# Reading a nanobody interface on a Spirochaetales cupin

The surface this nanobody covers combines strands, loops and a short helical stretch, and is rich in glutamates. It belongs to a cupin from Spirochaetales, possibly one domain of a larger protein. All structures and binding effects here come from computation, not measurement.

Target sequence: MQEKVIDSEMHGFRDVFFSKGWRVAYADYNPLGNDIAAIHKIEKHLETEEVFYLLKGSVCLVTAGQGEAIGPLICHYLKEGTLYVVDKGEWHVGVFHPGSAVLIVENEAESLSNSYELCSKDRESLKKIFI

Starting nanobody: QVQLVETGGGLVQAGGSLRLSCAASGNISGIKTMGWYRQAPGKQRELVAAILTSGRTAYADSVQGRFTISRDNAKNAVYLQMNSLTPEDTAVYFCNAKKERSRELGFGIDYWGQGTQVTVSS

A model of the two together, with the target as the first chain:
Amino acid sequence: MQEKVIDSEMHGFRDVFFSKGWRVAYADYNPLGNDIAAIHKIEKHLETEEVFYLLKGSVCLVTAGQGEAIGPLICHYLKEGTLYVVDKGEWHVGVFHPGSAVLIVENEAESLSNSYELCSKDRESLKKIFI
Amino acid sequence: QVQLVETGGGLVQAGGSLRLSCAASGNISGIKTMGWYRQAPGKQRELVAAILTSGRTAYADSVQGRFTISRDNAKNAVYLQMNSLTPEDTAVYFCNAKKERSRELGFGIDYWGQGTQVTVSS
């Protein structure tokens, strides 16, 4: 049995436990990476799902369909006690409010991925749906 | 800090084949994924094929079955064999290397080559 302690003084995305084929990561609010003002792109994982579980605070998991190009941006505020699964090939990005954190489970193949640079219009649309 | 050098682009007739090569140098420690993206005029850069150090691969639907990516981990090199080419494959092809997700940014750090033109005539 292993105990894994999350360092509360480091912020952002970090591995908590990494095993063959998968990892558990902790992501908390970081103004440089996941604040609404910092969001400039959205990504999809071609070969694996990604699991999000809210630990505290408020996080919007934004999705934009499974097409070659992004579709409409939809904000899904994570609920306590609910497991959220991003599908293979689904455009997504997490947008965090200050004081928030999620647990993430994902396959090591997450880096077999594509990204899409959000234009000014997309980013303004995102700001309107992020409350 | 990571340099990517691409070779193998050019002009080819429809139905033909090309092989692209890319070698990584510099601060190559921690590269997780290497691959190829392409960009046609007026479009965003899109994934063509990618490969992990383990050999696991992913392909765009439009190239599945026609293109094959391979990797030489000792040389930090990646290759793209492109068969049965069509005019729709015409684009600038970019070599990519990706390190692990950044703690601060939450996504992988990408490195890009300068690109090589592939032109498929009908």

Residues are numbered sequentially along each chain, without an antibody numbering scheme. Every mutation is in the binder and is made on the baseline, the best design so far.

## 1. Lys32Asn and Glu104Trp

Should I expect Lys32Asn and Glu104Trp to leave binding intact, or change it?

Result: Predicted binding changes greatly for the worse. In CDR1, Lys32 forms a salt bridge with target Glu110 and a hydrogen bond to the Glu108 backbone; the shorter, neutral asparagine only grazes Glu110. Trp104 in CDR3 gains contacts with target Met10 and Asn30, but the pose shifts, and binder Thr33, Tyr37 and Gln44 lose hydrogen bonds. Either mutation could contribute.

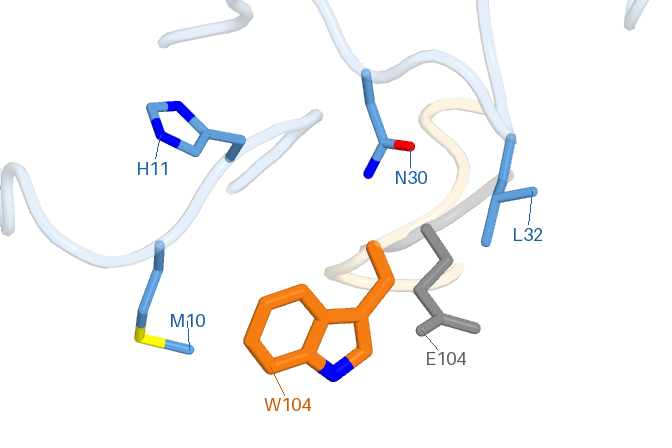
Glu104Trp near target Met10, His11, Asn30 and Leu32, with the old side chain gray, the new one orange and target residues blue. In every panel, a dashed line is a polar contact in that particular model; some don't hold up in repeat predictions, and the text doesn't count them.

## 2. Thr33Leu and Arg101His

Before I order Thr33Leu with Arg101His, do they hurt binding?

Result: Yes, predicted binding suffers badly, and no reliable pose emerges. In the baseline, CDR1's Thr33 hydrogen-bonds to target Ser111, while CDR3's Arg101 forms salt bridges with target Glu43, Glu50, Glu106 and Glu110. Leucine lacks the hydroxyl, and histidine lacks arginine's reach and dependable charge. This design cannot separate the two effects.

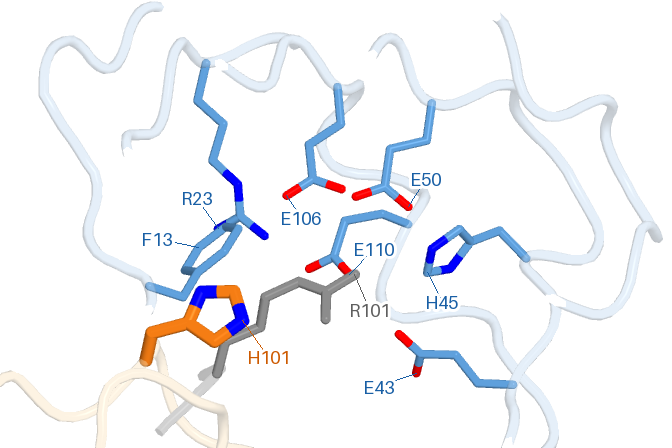
Arg101His with target Phe13, Arg23, Glu43, His45, Glu50, Glu106 and Glu110.

## 3. Lys99Glu and Gly108Asn

If the baseline acquires Lys99Glu and Gly108Asn, which way does binding move?

Result: Upward, by prediction, and this design becomes the baseline. Both positions lie in CDR3 and start without steady target contacts. Glu99 still has none, but Asn108 hydrogen-bonds to target Glu110. An amide suits that carboxylate and may explain the gain, although neither mutation is tested alone.

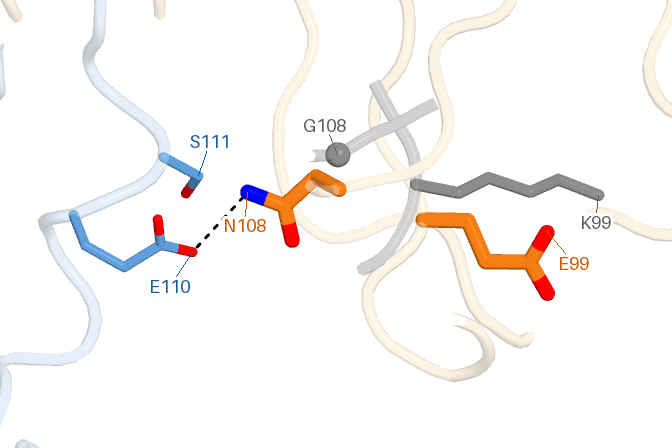
Gly108Asn and Lys99Glu, shown with target Glu110 and Ser111.

## 4. Ser54Leu and Gly106Leu

Should I expect Ser54Leu and Gly106Leu to preserve binding, or alter it?

Result: They alter predicted binding for the worse. CDR2's position 54 loses its light touch on target Glu108, and CDR3's Leu106 only skims target Gly33, Ile39 and Val93. Binder Arg56 gains a salt bridge to target Glu47, but it and Lys32 each lose a hydrogen bond. The leucines seem to add bulk without useful packing.

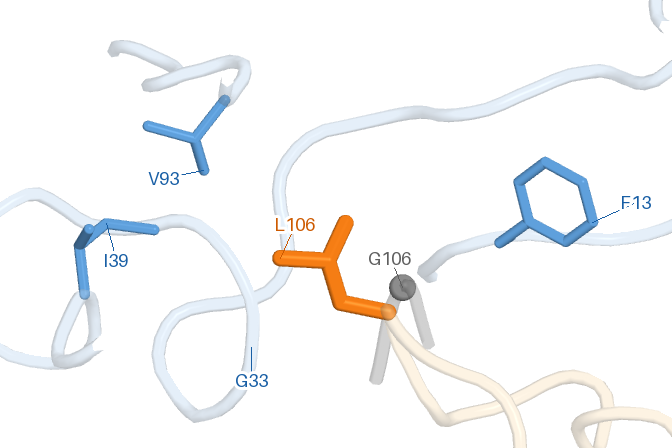
Gly106Leu with target Phe13, Gly33, Ile39 and Val93.

## 5. Arg56Trp

Before Arg56Trp goes on the order sheet, does it harm binding?

Result: No, it is predicted to help, and it joins the baseline. In CDR2, Arg56 hydrogen-bonds to target Asn107 and the Glu47 backbone and packs against Ala109 and Leu112. Tryptophan lies against all of these and still hydrogen-bonds to Glu47. Its broad ring probably covers this partly nonpolar patch better while retaining a hydrogen-bond donor.

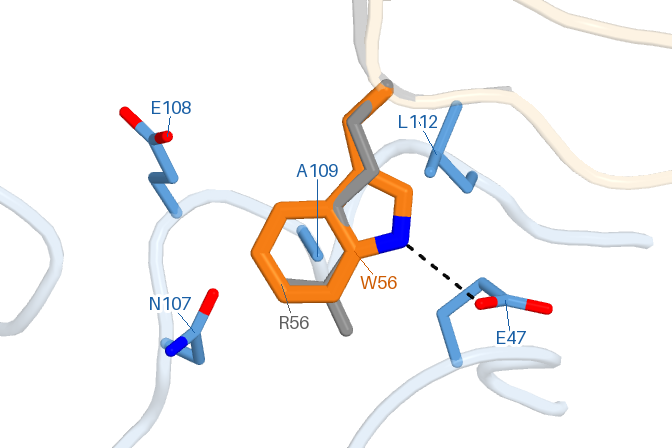
Arg56Trp with target Glu47, Asn107, Glu108, Ala109 and Leu112.

## 6. Thr33Ser

Suppose the baseline acquires Thr33Ser: where does binding go?

Result: Probably nowhere; the prediction stays about flat, and threonine remains. Serine gives up the hydrogen bond and packing with target Ser111, while binder Ser54 and Asn108 gain contacts with target Glu108 and Ser111, respectively. The threonine's hydrogen bond appears dispensable, perhaps because those gains compensate.

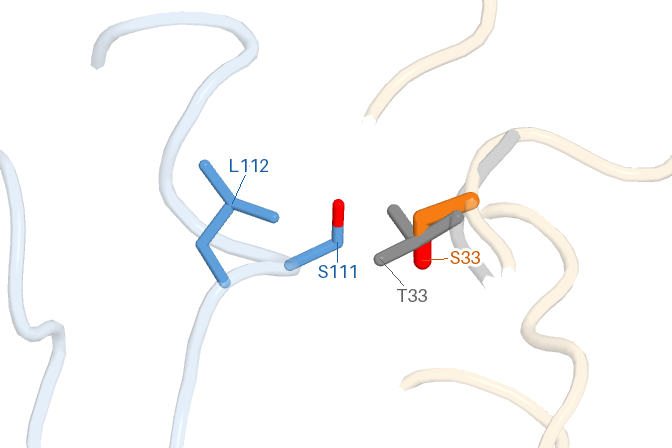
Thr33Ser beside target Ser111 and Leu112.

## 7. Leu105Gln

Should I expect Leu105Gln to leave binding intact, or change it?

Result: It leaves predicted binding about intact and is not kept. CDR3's Leu105 only brushes target Leu32 and Gly33. Glutamine rests against Gly33, while binder Lys32 loses its packing on target Glu108. This peripheral position apparently does not need a hydrophobic side chain.

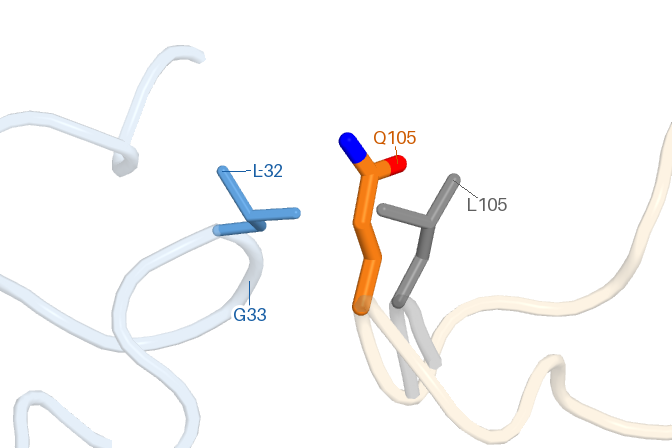
Leu105Gln near target Leu32 and Gly33.

## 8. Thr33Leu

Before I order Thr33Leu alone, does it hurt binding?

Result: Yes, predicted binding falls sharply, with no dependable pose. Threonine sits against target Ser111. Since serine loses the same hydrogen bond at little cost, leucine's larger, nonpolar side chain is the likelier problem. This mutation could by itself account for the outcome of design 2.

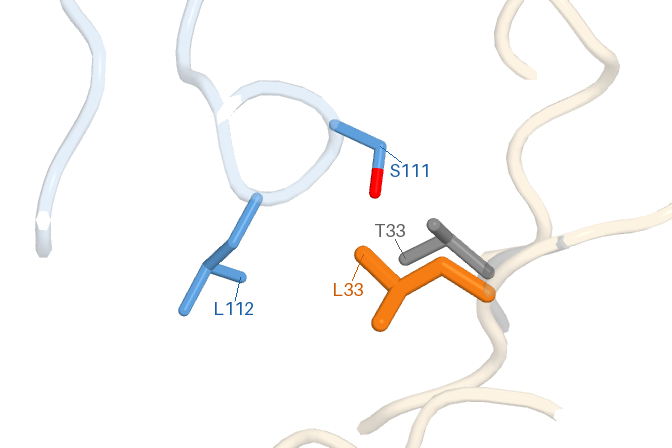
Thr33Leu beside target Ser111 and Leu112.

## 9. Glu100Tyr

If the baseline gains Glu100Tyr, which way does binding move?

Result: Downward, according to the prediction. CDR3's Glu100 forms a salt bridge with target Arg23, despite lying near the like-charged Glu110. Tyrosine finds no steady contact, and binder Arg103 loses a hydrogen bond to the target's His11 backbone. The charge pair seems to outweigh the nearby repulsion.

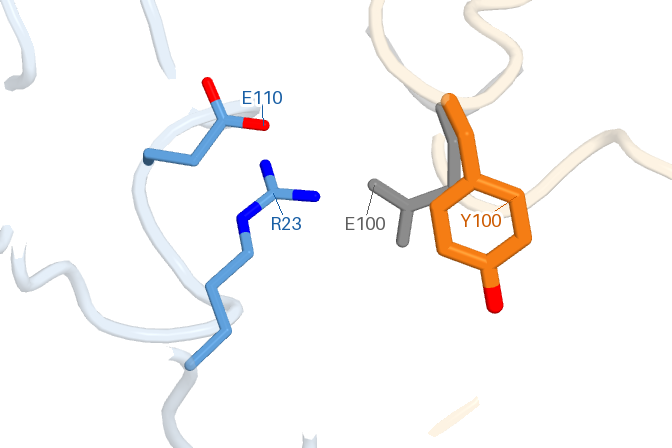
Glu100Tyr with target Arg23 and Glu110.

## 10. Thr57Arg and Leu105Thr

Should I expect Thr57Arg and Leu105Thr to maintain binding, or change it?

Result: They change predicted binding for the better, and both enter the baseline. CDR2's position 57 grazes target Glu47 and Leu112 before and after, and Thr105 only brushes Gly33. Binder Arg101 gains packing on target Glu106, but the contacts do not clearly explain the improvement.

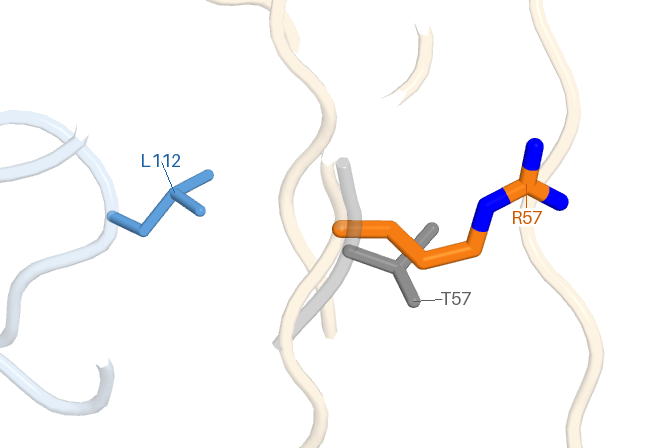
Thr57Arg near target Leu112.

## 11. Lys32Ser

Before I put Lys32Ser on the order sheet, does it weaken binding?

Result: Yes, the predicted loss is large, and the pose becomes uncertain. Lysine packs along target Glu108 and Ser111, donates a hydrogen bond to the Glu108 backbone and pairs with Glu110. Serine is probably too short for those contacts and has no charge. The lysine change may therefore explain much of design 1 as well.

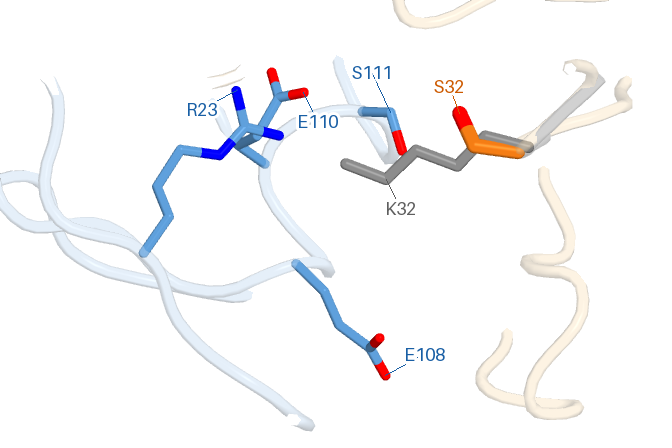
Lys32Ser, laid onto the baseline's pose, with target Arg23, Glu108, Glu110 and Ser111.

## 12. Leu52Thr and Arg101Leu

Suppose the baseline acquires Leu52Thr and Arg101Leu: where does binding go?

Result: Steeply downward in the prediction, with no trustworthy pose. CDR2's Leu52 covers target Glu108, Ala109 and Leu112, and threonine offers less nonpolar surface. Leucine at 101 can replace neither arginine's salt bridges to the glutamate cluster nor its hydrogen bond to target His45. Both losses are plausible causes, and neither is isolated.

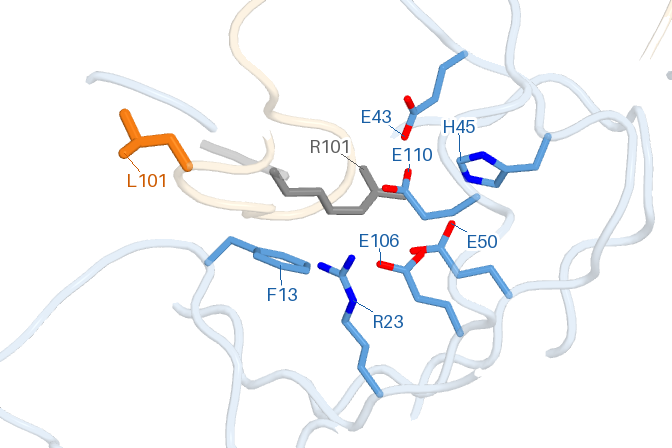
Arg101Leu, laid onto the baseline's pose, with target Phe13, Arg23, Glu43, His45, Glu50, Glu106 and Glu110.

## 13. Ala58His and Phe107Glu

Should I expect Ala58His and Phe107Glu to leave binding intact, or change it?

Result: Predicted binding becomes far worse. CDR2's His58 keeps alanine's packing on target Leu46, Glu47 and Leu112 and adds a hydrogen bond to Glu47. However, CDR3's Glu107 loses phenylalanine's packing on target Lys41 and Glu43, and binder Lys32 loses its contacts with target Glu108 and Ser111. Crowding at 58 or another acid near Glu43 could be responsible.

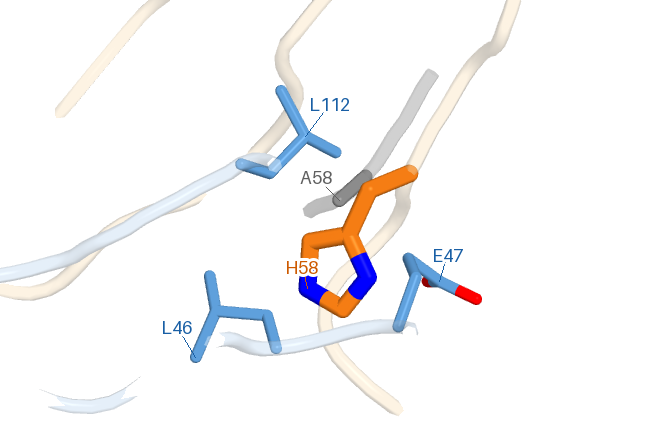
Ala58His with target Leu46, Glu47 and Leu112.

## 14. Arg57Gln

Before I order Arg57Gln, does it hurt binding?

Result: No, it is essentially neutral in the prediction, and arginine stays. Both side chains only skim target Glu47 and Leu112. Positive charge at 57 therefore seems unlikely to explain the gain in design 10.

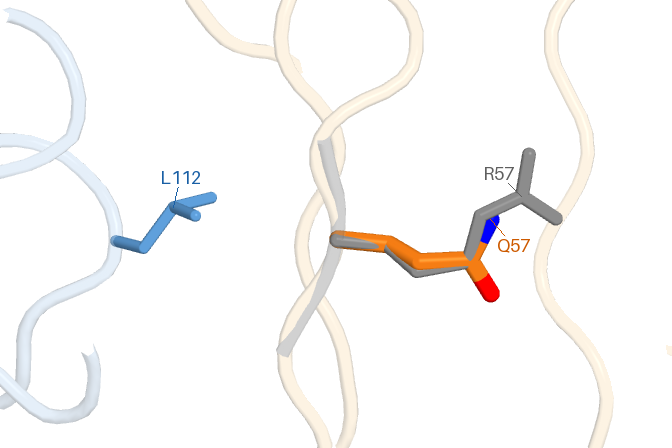
Arg57Gln near target Leu112.

## 15. Thr33Leu and Ser102Trp

If the baseline acquires Thr33Leu and Ser102Trp, which way does binding move?

Result: Far downward, by prediction. CDR3's Trp102 replaces a light touch on target Phe13 with packing on Met10, His11 and Arg14, plus a hydrogen bond to the His11 backbone. Leu33 here packs on target Ser111 and Leu112, but binder Lys32 and Gln44 lose hydrogen bonds to the target backbone. Leucine may be displacing its neighbor, and tryptophan's new contacts do not rescue the design.

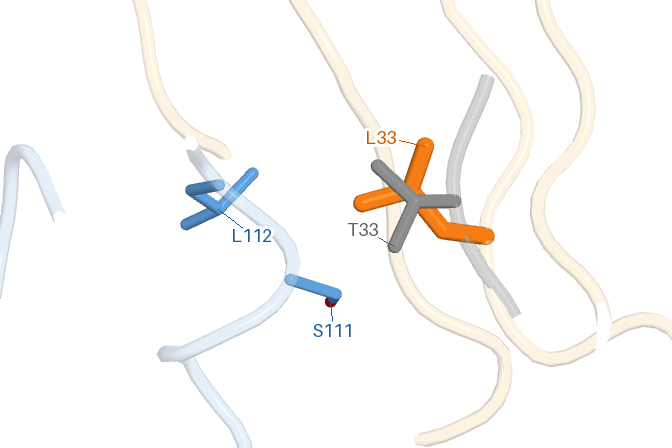
Thr33Leu beside target Ser111 and Leu112.

## 16. Lys32Arg and Phe107Gln

Should I expect Lys32Arg and Phe107Gln to preserve binding, or alter it?

Result: They alter predicted binding for the worse. Arg32 keeps lysine's charge but makes no steady target contact. Gln107 retains packing on target Lys41 and Glu43 and hydrogen-bonds to the Lys41 backbone, while binder Arg101 loses its links to target Glu43 and His45. Charge alone may not suffice at 32, though the second mutation clouds that inference.

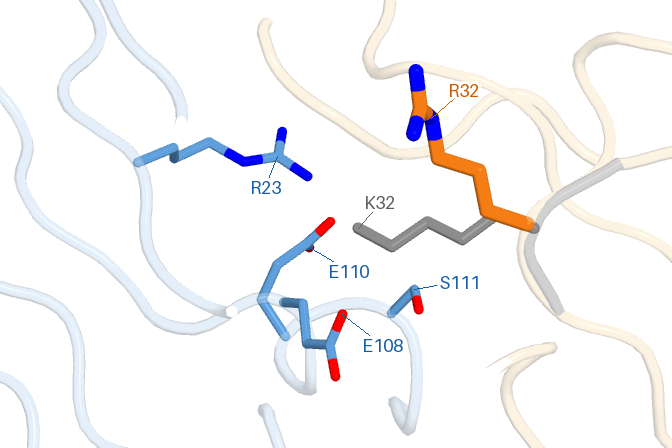
Lys32Arg with target Arg23, Glu108, Glu110 and Ser111.

## What this target wants

The best design is design 10, which carries Arg56Trp, Thr57Arg, Lys99Glu, Leu105Thr and Gly108Asn. It is predicted to bind far better than the start, with a confidently modelled interface.

Final nanobody: QVQLVETGGGLVQAGGSLRLSCAASGNISGIKTMGWYRQAPGKQRELVAAILTSGWRAYADSVQGRFTISRDNAKNAVYLQMNSLTPEDTAVYFCNAKEERSRETGFNIDYWGQGTQVTVSS

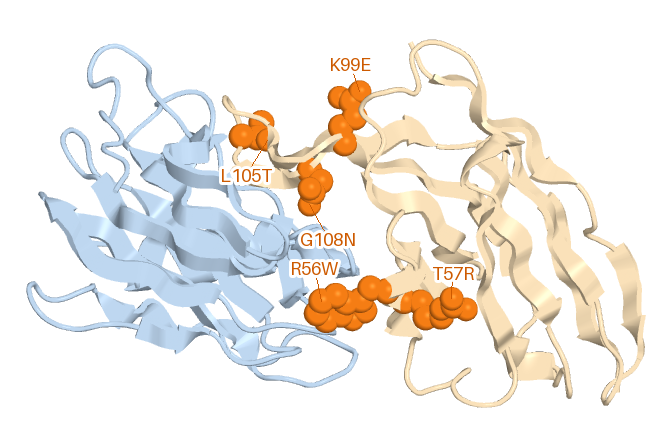
The whole final complex, with the target pale blue, the binder pale orange and side chains that differ from the start as orange spheres.

The predictions favor a close fit around the target's helical stretch from Glu108 to Ser111. On the binder, that means lysine at 32 and a small residue, threonine or serine, at 33. Tryptophan at 56, alongside Leu52 and Ala58, covers the patch around target Ala109 and Leu112. Framework residues Tyr37, Gln44 and Leu47, never varied, extend the interface along the adjoining strand.

In CDR3, the predictions favor Glu100 opposite target Arg23. They also support Arg101 in the glutamate cluster, Phe107 against target Lys41 and Glu43, and Asn108 beside target Glu110, though these are only changed in pairs of mutations. Binder positions 57 and 105 appear more tolerant.

The changes to avoid are leucine at 33, replacing Lys32, removing the charge at 100 or 101, and gaining new contacts at the expense of established ones.